Client: My target is a DUF167 domain-containing protein from Cuniculiplasma divulgatum: MILKVKVHPGAGKIQVNGENVVVFTEKPMKNNMANYDIMKQISDFYHVEVNCVSILRGATRRNKLIEVRCI

The starting binder is this nanobody: QVQLQESGGGLVQAGGSLRLSCAASGHTFSLYPMGWFRQAPGKEREFVGAINAGGSYTSYADSVKDRFTISRDNAKNTVYLEMNNLKPEDTAVYYCAALTELYPTLRRPSDYGYWGQGTQVTVSS

Backbone model:
């Protein structure tokens, strides 16, 4: 399953409209802090382990292409 | 956008069985975790069970565990609720819904953004 993810800084719940997903994070964009938080929120929504979530494109950008496996 | 429609409700005697179907329109059904909820007259809408997008995870309310089974067929854009050993207290309007937000569980109606119109299940003694 491939998602088009848009990341917003700040507080908010994950919002899902088909393949289009909005994720909010308060973590800073350094090391893997924000990306791990985003992957964890996606894994919780789909009820899969976080290692089933991969960023395919846009690791340093707000618009990301993310794969979800193990569903 | 997904549009949902339940079917398969009706009148059944206690101890009987029913299978509800939830048909979805649109190309994105397989991307949504799905839930079943029910509402009896004079009561709040309550969680029955949920299934993740691929069908690898299910969760049930304690009151229906071991009697009800949720499954899905993503090729047919359909979610099922198989209800066995029905009791008069199972009488309600049954709704299917698609998860669009998440508060730490799958059990909150407010986290579901798309709902069917409901199907009546009546269990007589």
């Amino acid at each position: 399953m491939i998602l088009k993810v848009k990341v917003h800084p700040g507080a908010g719940k994950i919002q899902v409209n088909g393949e289009n997903v909005v994720v909010f994070t308060e973590k800073p964009m350094k090391n893997n802090m924000a990306n791990y938080d985003i992957m964890k929120q996606i894994s919780d929504f789909y009820h899969v382990e976080v290692n089933c979530v991969s960023i395919l494109r846009g690791a340093t950008r707000r618009n990301k292409l993310i794969e979800v496996r193990c569903i | 956008q997904v549009q949902l429609q339940e079917s398969g409700g009706g009148l059944v005697q206690a101890g009987g069985s029913l299978r509800l179907s939830c048909a979805a329109s649109g190309h994105t059904f397989s991307l949504y975790p799905m839930g079943w909820f029910r509402q009896a007259p004079g009561k709040e809408r309550e969680f029955v069970g949920a299934i993740n997008a691929g069908g690898s995870y299910t969760s049930y309310a304690d009151s229906v565990k071991d009697r009800f089974t949720i499954s899905r067929d993503n090729a047919k854009n359909t979610v099922y609720l198989e209800m066995n050993n029905l009791k008069p207290e199972d009488t309600a309007v049954y709704y299917c819904a698609a998860l669009t937000e998440l508060y730490p569980t799958l059990r909150r109606p407010s986290d579901y953004g798309y709902w069917g119109q409901g199907t009546q299940v009546t269990v007589s003694s």

Where do they meet?

Consultant: Numbering each chain sequentially, the binder's CDR1 lies against target M1, V16 through E19, and the helical residues F45 and Y46. CDR2 meets target Y46, H47, C70 and I71, while CDR3 reaches target K13, V16, N17, D44 and F45. All structures and outcomes here are predictions, with no measurements behind them.

Client: Does the binder mutation L106M enhance binding?

Consultant: Yes, it enhances predicted binding, and this becomes the working design. Neither leucine nor methionine at this CDR3 position keeps a steady hold on the target, so the contacts don't explain the gain.

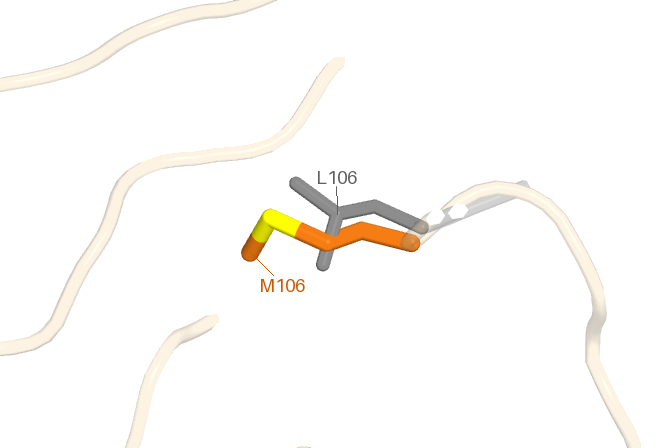
L106M is shown with no target residue near enough to draw; close-ups color the old side chain gray, the new one orange and target residues blue. Only one of the repeated predictions is pictured each time, with dashes for its possible hydrogen bonds; some don't hold up in repeat predictions, and the text doesn't count them.

Client: Compared with the working design, does T100S improve binding?

Consultant: No, predicted binding declines sharply. Both residues make the same backbone hydrogen bond from CDR3 to target V16. Serine lacks threonine's methyl group, so perhaps that branch helps hold the loop in shape.

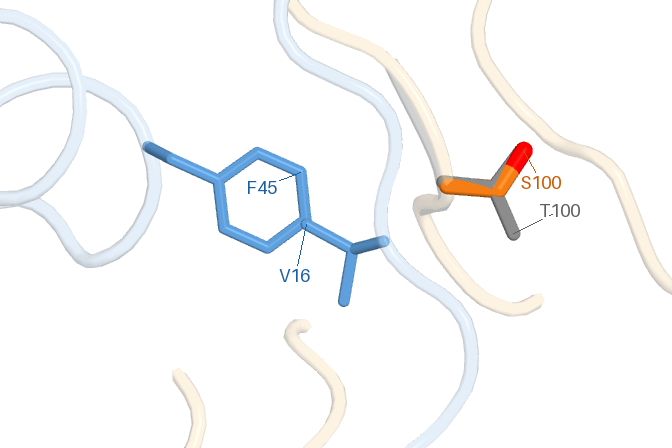
T100S is shown with target V16 and F45.

Client: Does Y103L outperform the working design?

Consultant: No, it is predicted to underperform badly. The CDR3 tyrosine rests against target K13, and leucine loses that contact, although binder M106 now meets target H47. A broad ring probably supports lysine's long chain better.

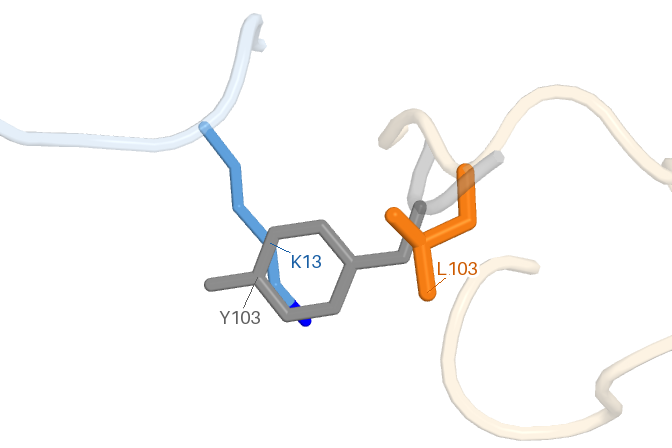
Y103L is shown with target K13.

Client: Is Y57F likely to gain or lose affinity?

Consultant: Likely neither; computed affinity holds, and the working design keeps tyrosine. Either ring at this CDR2 position lies against target H47, suggesting that the hydroxyl adds little.

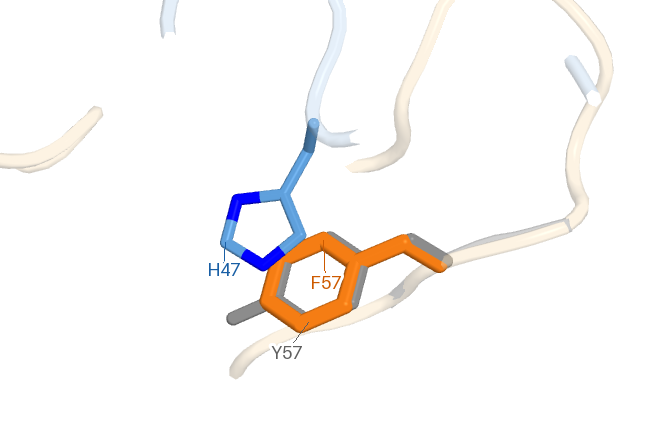
Y57F is shown with target H47.

Client: Does L31R raise, lower or preserve binding?

Consultant: It greatly lowers predicted binding. The CDR1 leucine nestles against target M1, G18 and E19, whereas the arginine design has no reliable placement. A charge may suit this partly greasy patch poorly, despite the acidic E19.

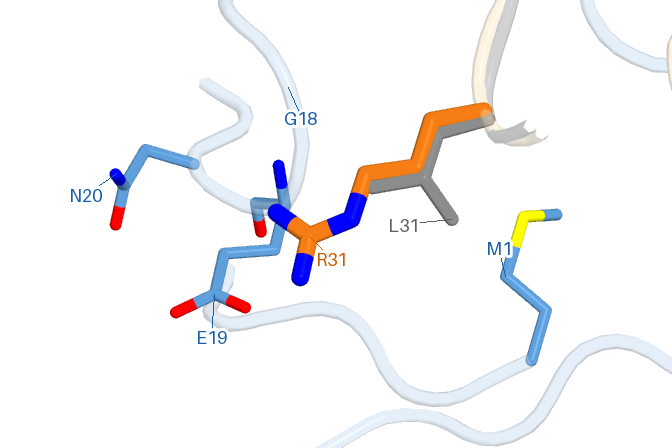
L31R is overlaid on the earlier pose, with target M1, G18, E19 and N20.

Client: Does G55A enhance binding?

Consultant: No, it strongly reduces modelled binding. This CDR2 position loses its backbone hydrogen bond with target I71, and neighboring binder S56 also loses a bond to I71. The turn may need a backbone shape that glycine adopts more easily.

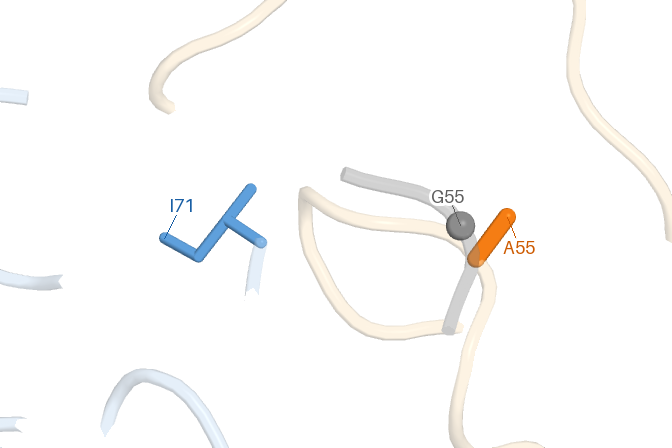
G55A is shown with target I71.

Client: Does G54S improve on the working design?

Consultant: No, predicted binding declines steeply. The CDR2 glycine only grazes target I71 in the working design, and the serine design cannot be placed with confidence. Glycine's value may lie in shaping the loop.

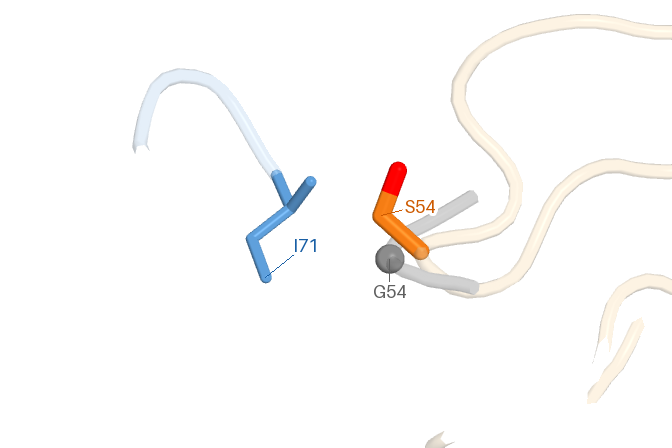
G54S is shown with target I71.

Client: Does T100F outperform the working design?

Consultant: No, it falls far behind in predicted binding. Threonine pairs its backbone with target V16, but with phenylalanine the binding arrangement is uncertain. A bulky ring may not fit where the two backbones approach so closely.

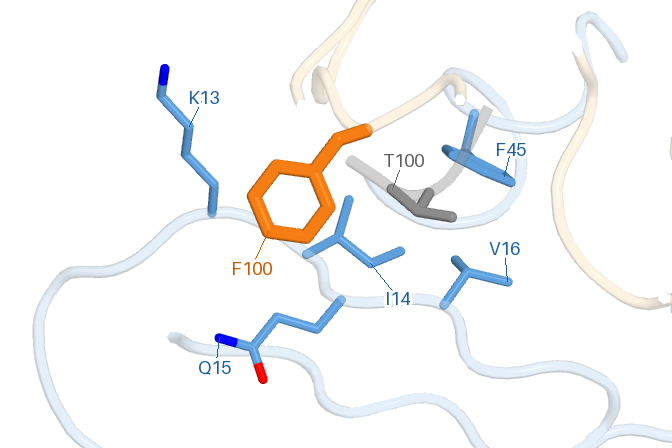
T100F is shown with target K13 through V16 and F45.

Client: Would you expect L99A to gain or lose affinity?

Consultant: It is expected to lose a great deal. The CDR3 leucine presses against target F45, and the alanine design finds no dependable pose. Shortening the side chain probably removes hydrophobic cover from that ring.

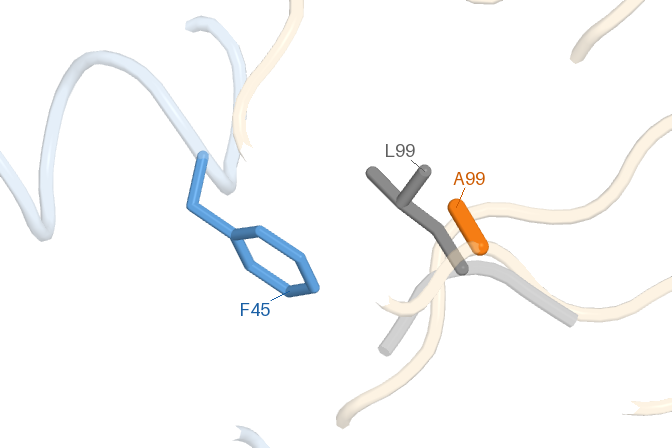
L99A is shown with target F45.

Client: Does L31K raise, lower or preserve binding?

Consultant: It lowers predicted binding severely. Leucine's packing against target M1, G18 and E19 gives way to an uncertain pose. Lysine thus echoes arginine, strengthening the inference that this spot disfavors positive side chains.

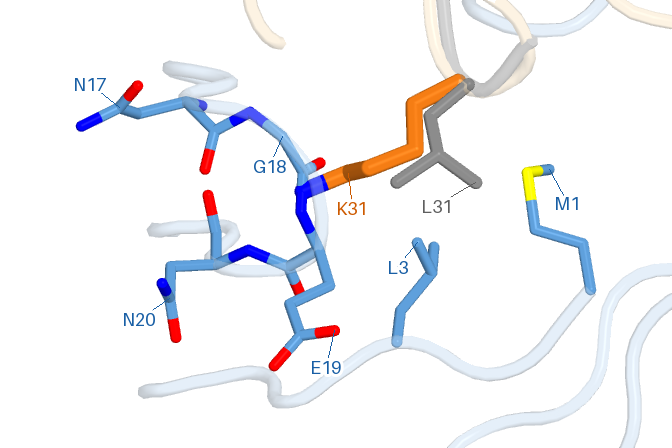
L31K is overlaid on the earlier pose, with target M1, L3 and N17 through N20.

Client: Does Y103K enhance binding?

Consultant: No, it greatly reduces computed binding. Both this position and binder E101 stop packing against target K13, though binder Y32 gains contact with target V16. Charge repulsion may contribute, but neutral leucine also does poorly, so the missing ring is the likelier common cause.

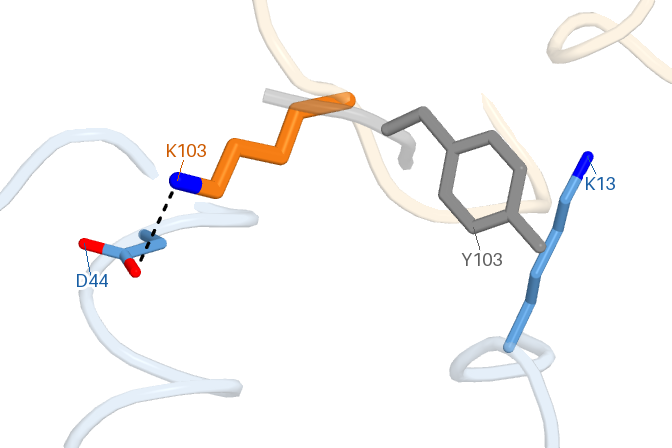
Y103K is shown with target K13 and D44.

Client: Does E101Y improve binding over the working design?

Consultant: No, predicted binding declines. The CDR3 glutamate lies against target K13 and forms a salt bridge with it. Tyrosine touches target K13 and Q15, but that packing apparently cannot make up for having neither a salt bridge nor a hydrogen bond.

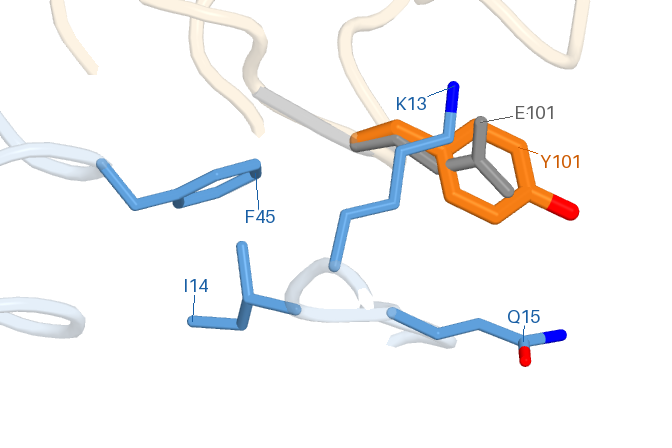
E101Y is shown with target K13, I14, Q15 and F45.

Client: Does D111E outperform the working design?

Consultant: No, they are predicted to perform alike, so aspartate stays. Its salt bridge from CDR3 to target K13 disappears with the longer glutamate, which makes no lasting contact. That bridge therefore seems dispensable.

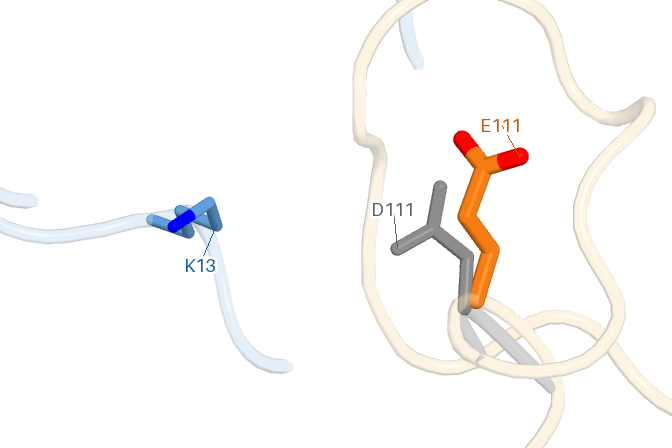
D111E is shown with target K13.

Client: Is E101Q likely to gain or lose affinity?

Consultant: It is predicted to gain affinity, and joins L106M in the working design. Glutamine keeps the packing against target K13 and trades the salt bridge for a hydrogen bond to target Q15. Taken with the tyrosine result, this suggests that a well-placed polar group matters more here than charge.

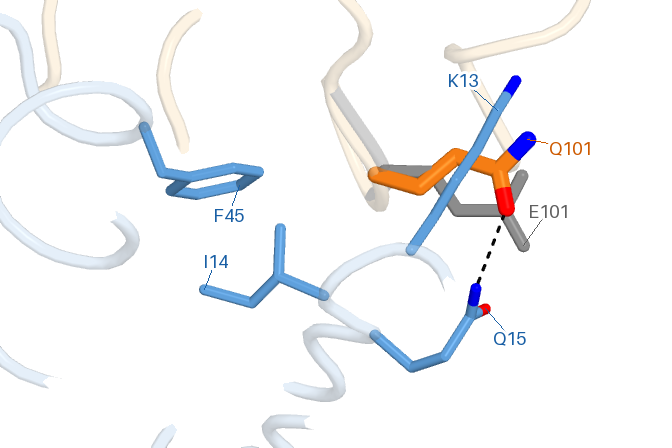
E101Q is shown with target K13, I14, Q15 and F45.

Client: Does Y103V raise, lower or preserve binding?

Consultant: It lowers modelled binding substantially. Valine loses the contact with target K13, and backbone bonds gained between binder G54 and G55 and target I71 do not compensate. Like leucine and lysine, it seems a poor substitute for tyrosine's flat surface.

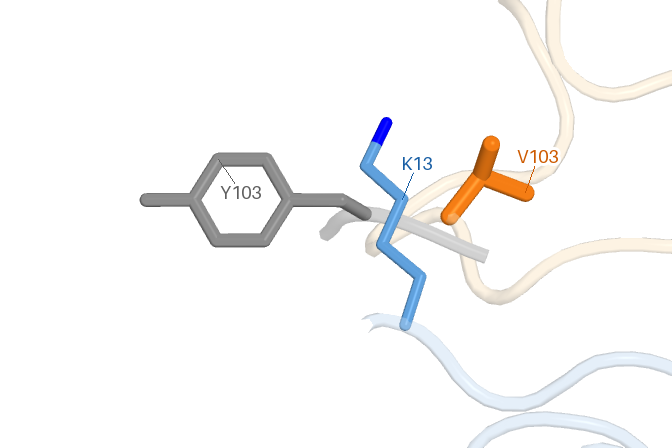
Y103V is shown with target K13.

Client: Does G54S enhance binding now that the binder carries Q101?

Consultant: No, it again sharply reduces predicted binding. Serine sits more firmly against target I71 than glycine does, and binder Q101 adds packing with target Q15. However, binder A53 leaves target Y46, and binder S56 loses its bond to the backbone of target C70. Accommodating serine may shift CDR2.

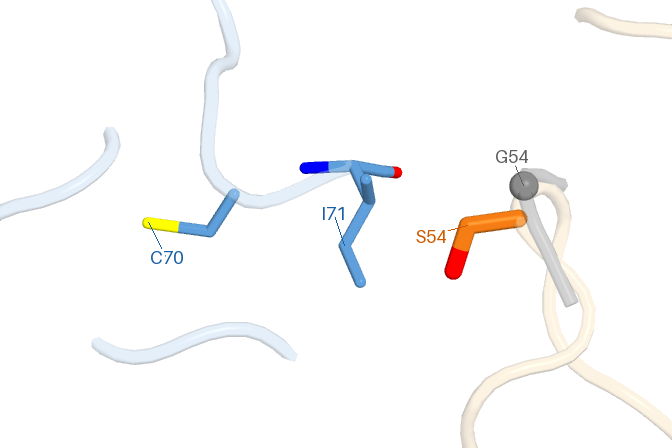
G54S is shown with target C70 and I71.

Client: Does P33A outperform the working design?

Consultant: No, it is predicted to underperform by a wide margin. The CDR1 proline sits against target F45 and Y46, while the alanine design has no trustworthy pose. Proline probably supplies both a stiff backbone and a nonpolar surface for those rings.

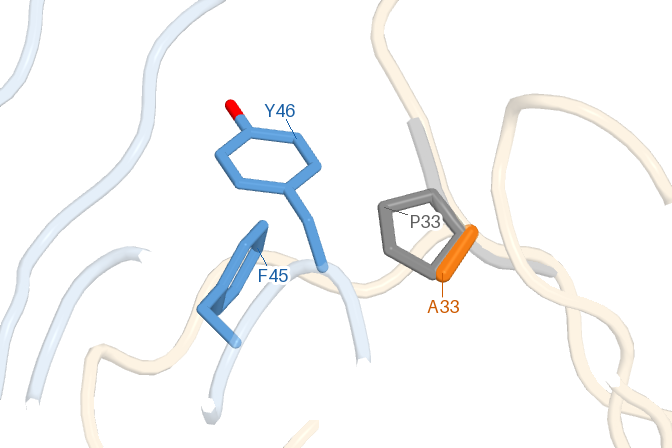
P33A is overlaid on the earlier pose, with target F45 and Y46.

Client: Would T100M gain or lose affinity?

Consultant: It is expected to lose heavily. Methionine keeps the backbone bond to target V16 and reaches target N17, which binder Y32 now also touches and hydrogen-bonds. But binder Q101 loses its bond to target Q15. With serine and phenylalanine also disfavored, threonine's compact, branched shape seems to matter.

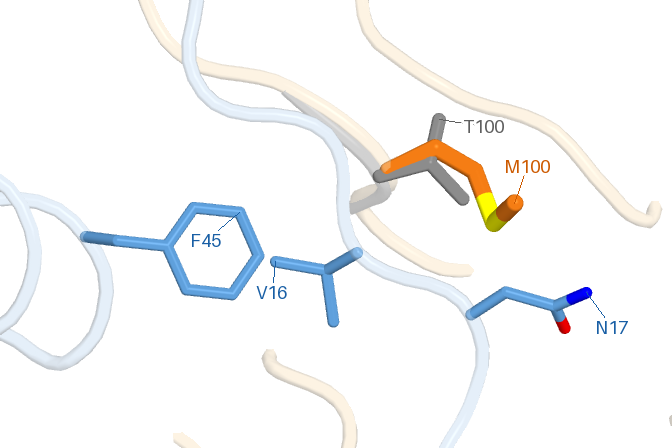
T100M is shown with target V16, N17 and F45.

Client: Does L31F raise, lower or preserve binding?

Consultant: It raises predicted binding and enters the working design. Phenylalanine keeps the contacts with target M1, G18 and E19, reaches target L3, and hydrogen-bonds through its backbone to target Y46. Binder Y32 gains packing against target V16 and N17, and binder G54 gains a backbone bond with target I71. The larger nonpolar side chain plausibly fills this patch better, without the charge of arginine or lysine.

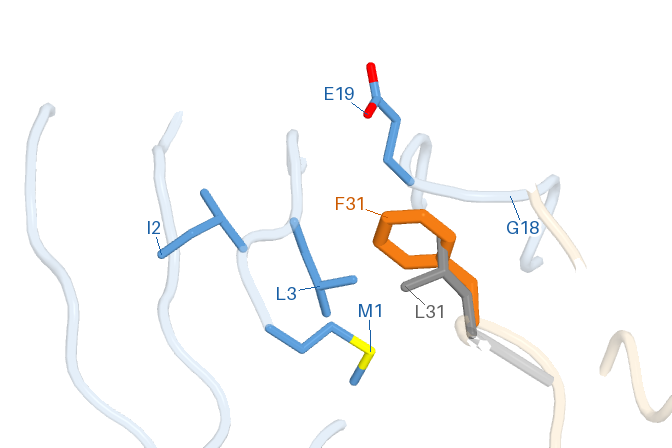
L31F is shown with target M1, I2, L3, G18 and E19.

Client: Which design is best overall?

Consultant: The one carrying L106M, E101Q and L31F, which has a confidently modelled interface and is predicted to bind far better than the start: QVQLQESGGGLVQAGGSLRLSCAASGHTFSFYPMGWFRQAPGKEREFVGAINAGGSYTSYADSVKDRFTISRDNAKNTVYLEMNNLKPEDTAVYYCAALTQLYPTMRRPSDYGYWGQGTQVTVSS

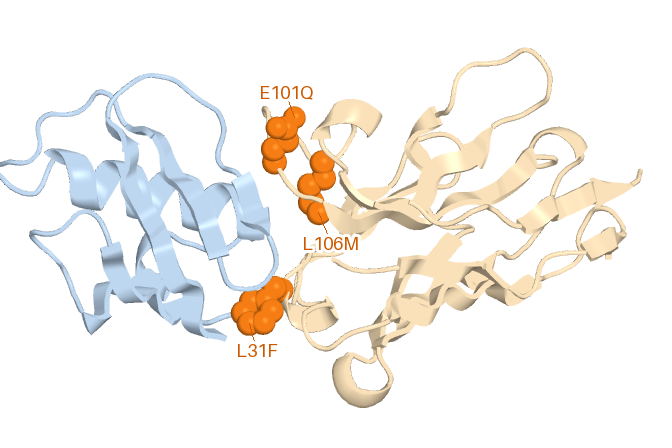
The whole final complex is shown with the target pale blue, the binder pale orange and the side chains that differ from the start as orange spheres.

Client: What does this target want from a binder?

Consultant: The predictions favor nonpolar cover for its hydrophobic surfaces: binder F31 against target M1 and L3, binder P33 against target F45 and Y46, and binder L99 against target F45. Around target K13, they favor the ring of binder Y103 and a neutral amide at binder position 101 that can hydrogen-bond to target Q15. Where the backbones meet, they favor binder T100 beside target V16, and binder G54 and G55 beside target I71. Methionine is preferred at binder position 106 for no evident reason, while the hydroxyl of binder Y57 and the salt bridge of binder D111 appear optional.

On the binder, the predictions argue against a positive charge at 31, trimming 33 or 99 to alanine, adding side chains at 54 or 55, resizing 100, placing tyrosine at 101, or removing the ring at 103. New contacts appear to help little when they come at the expense of neighboring ones.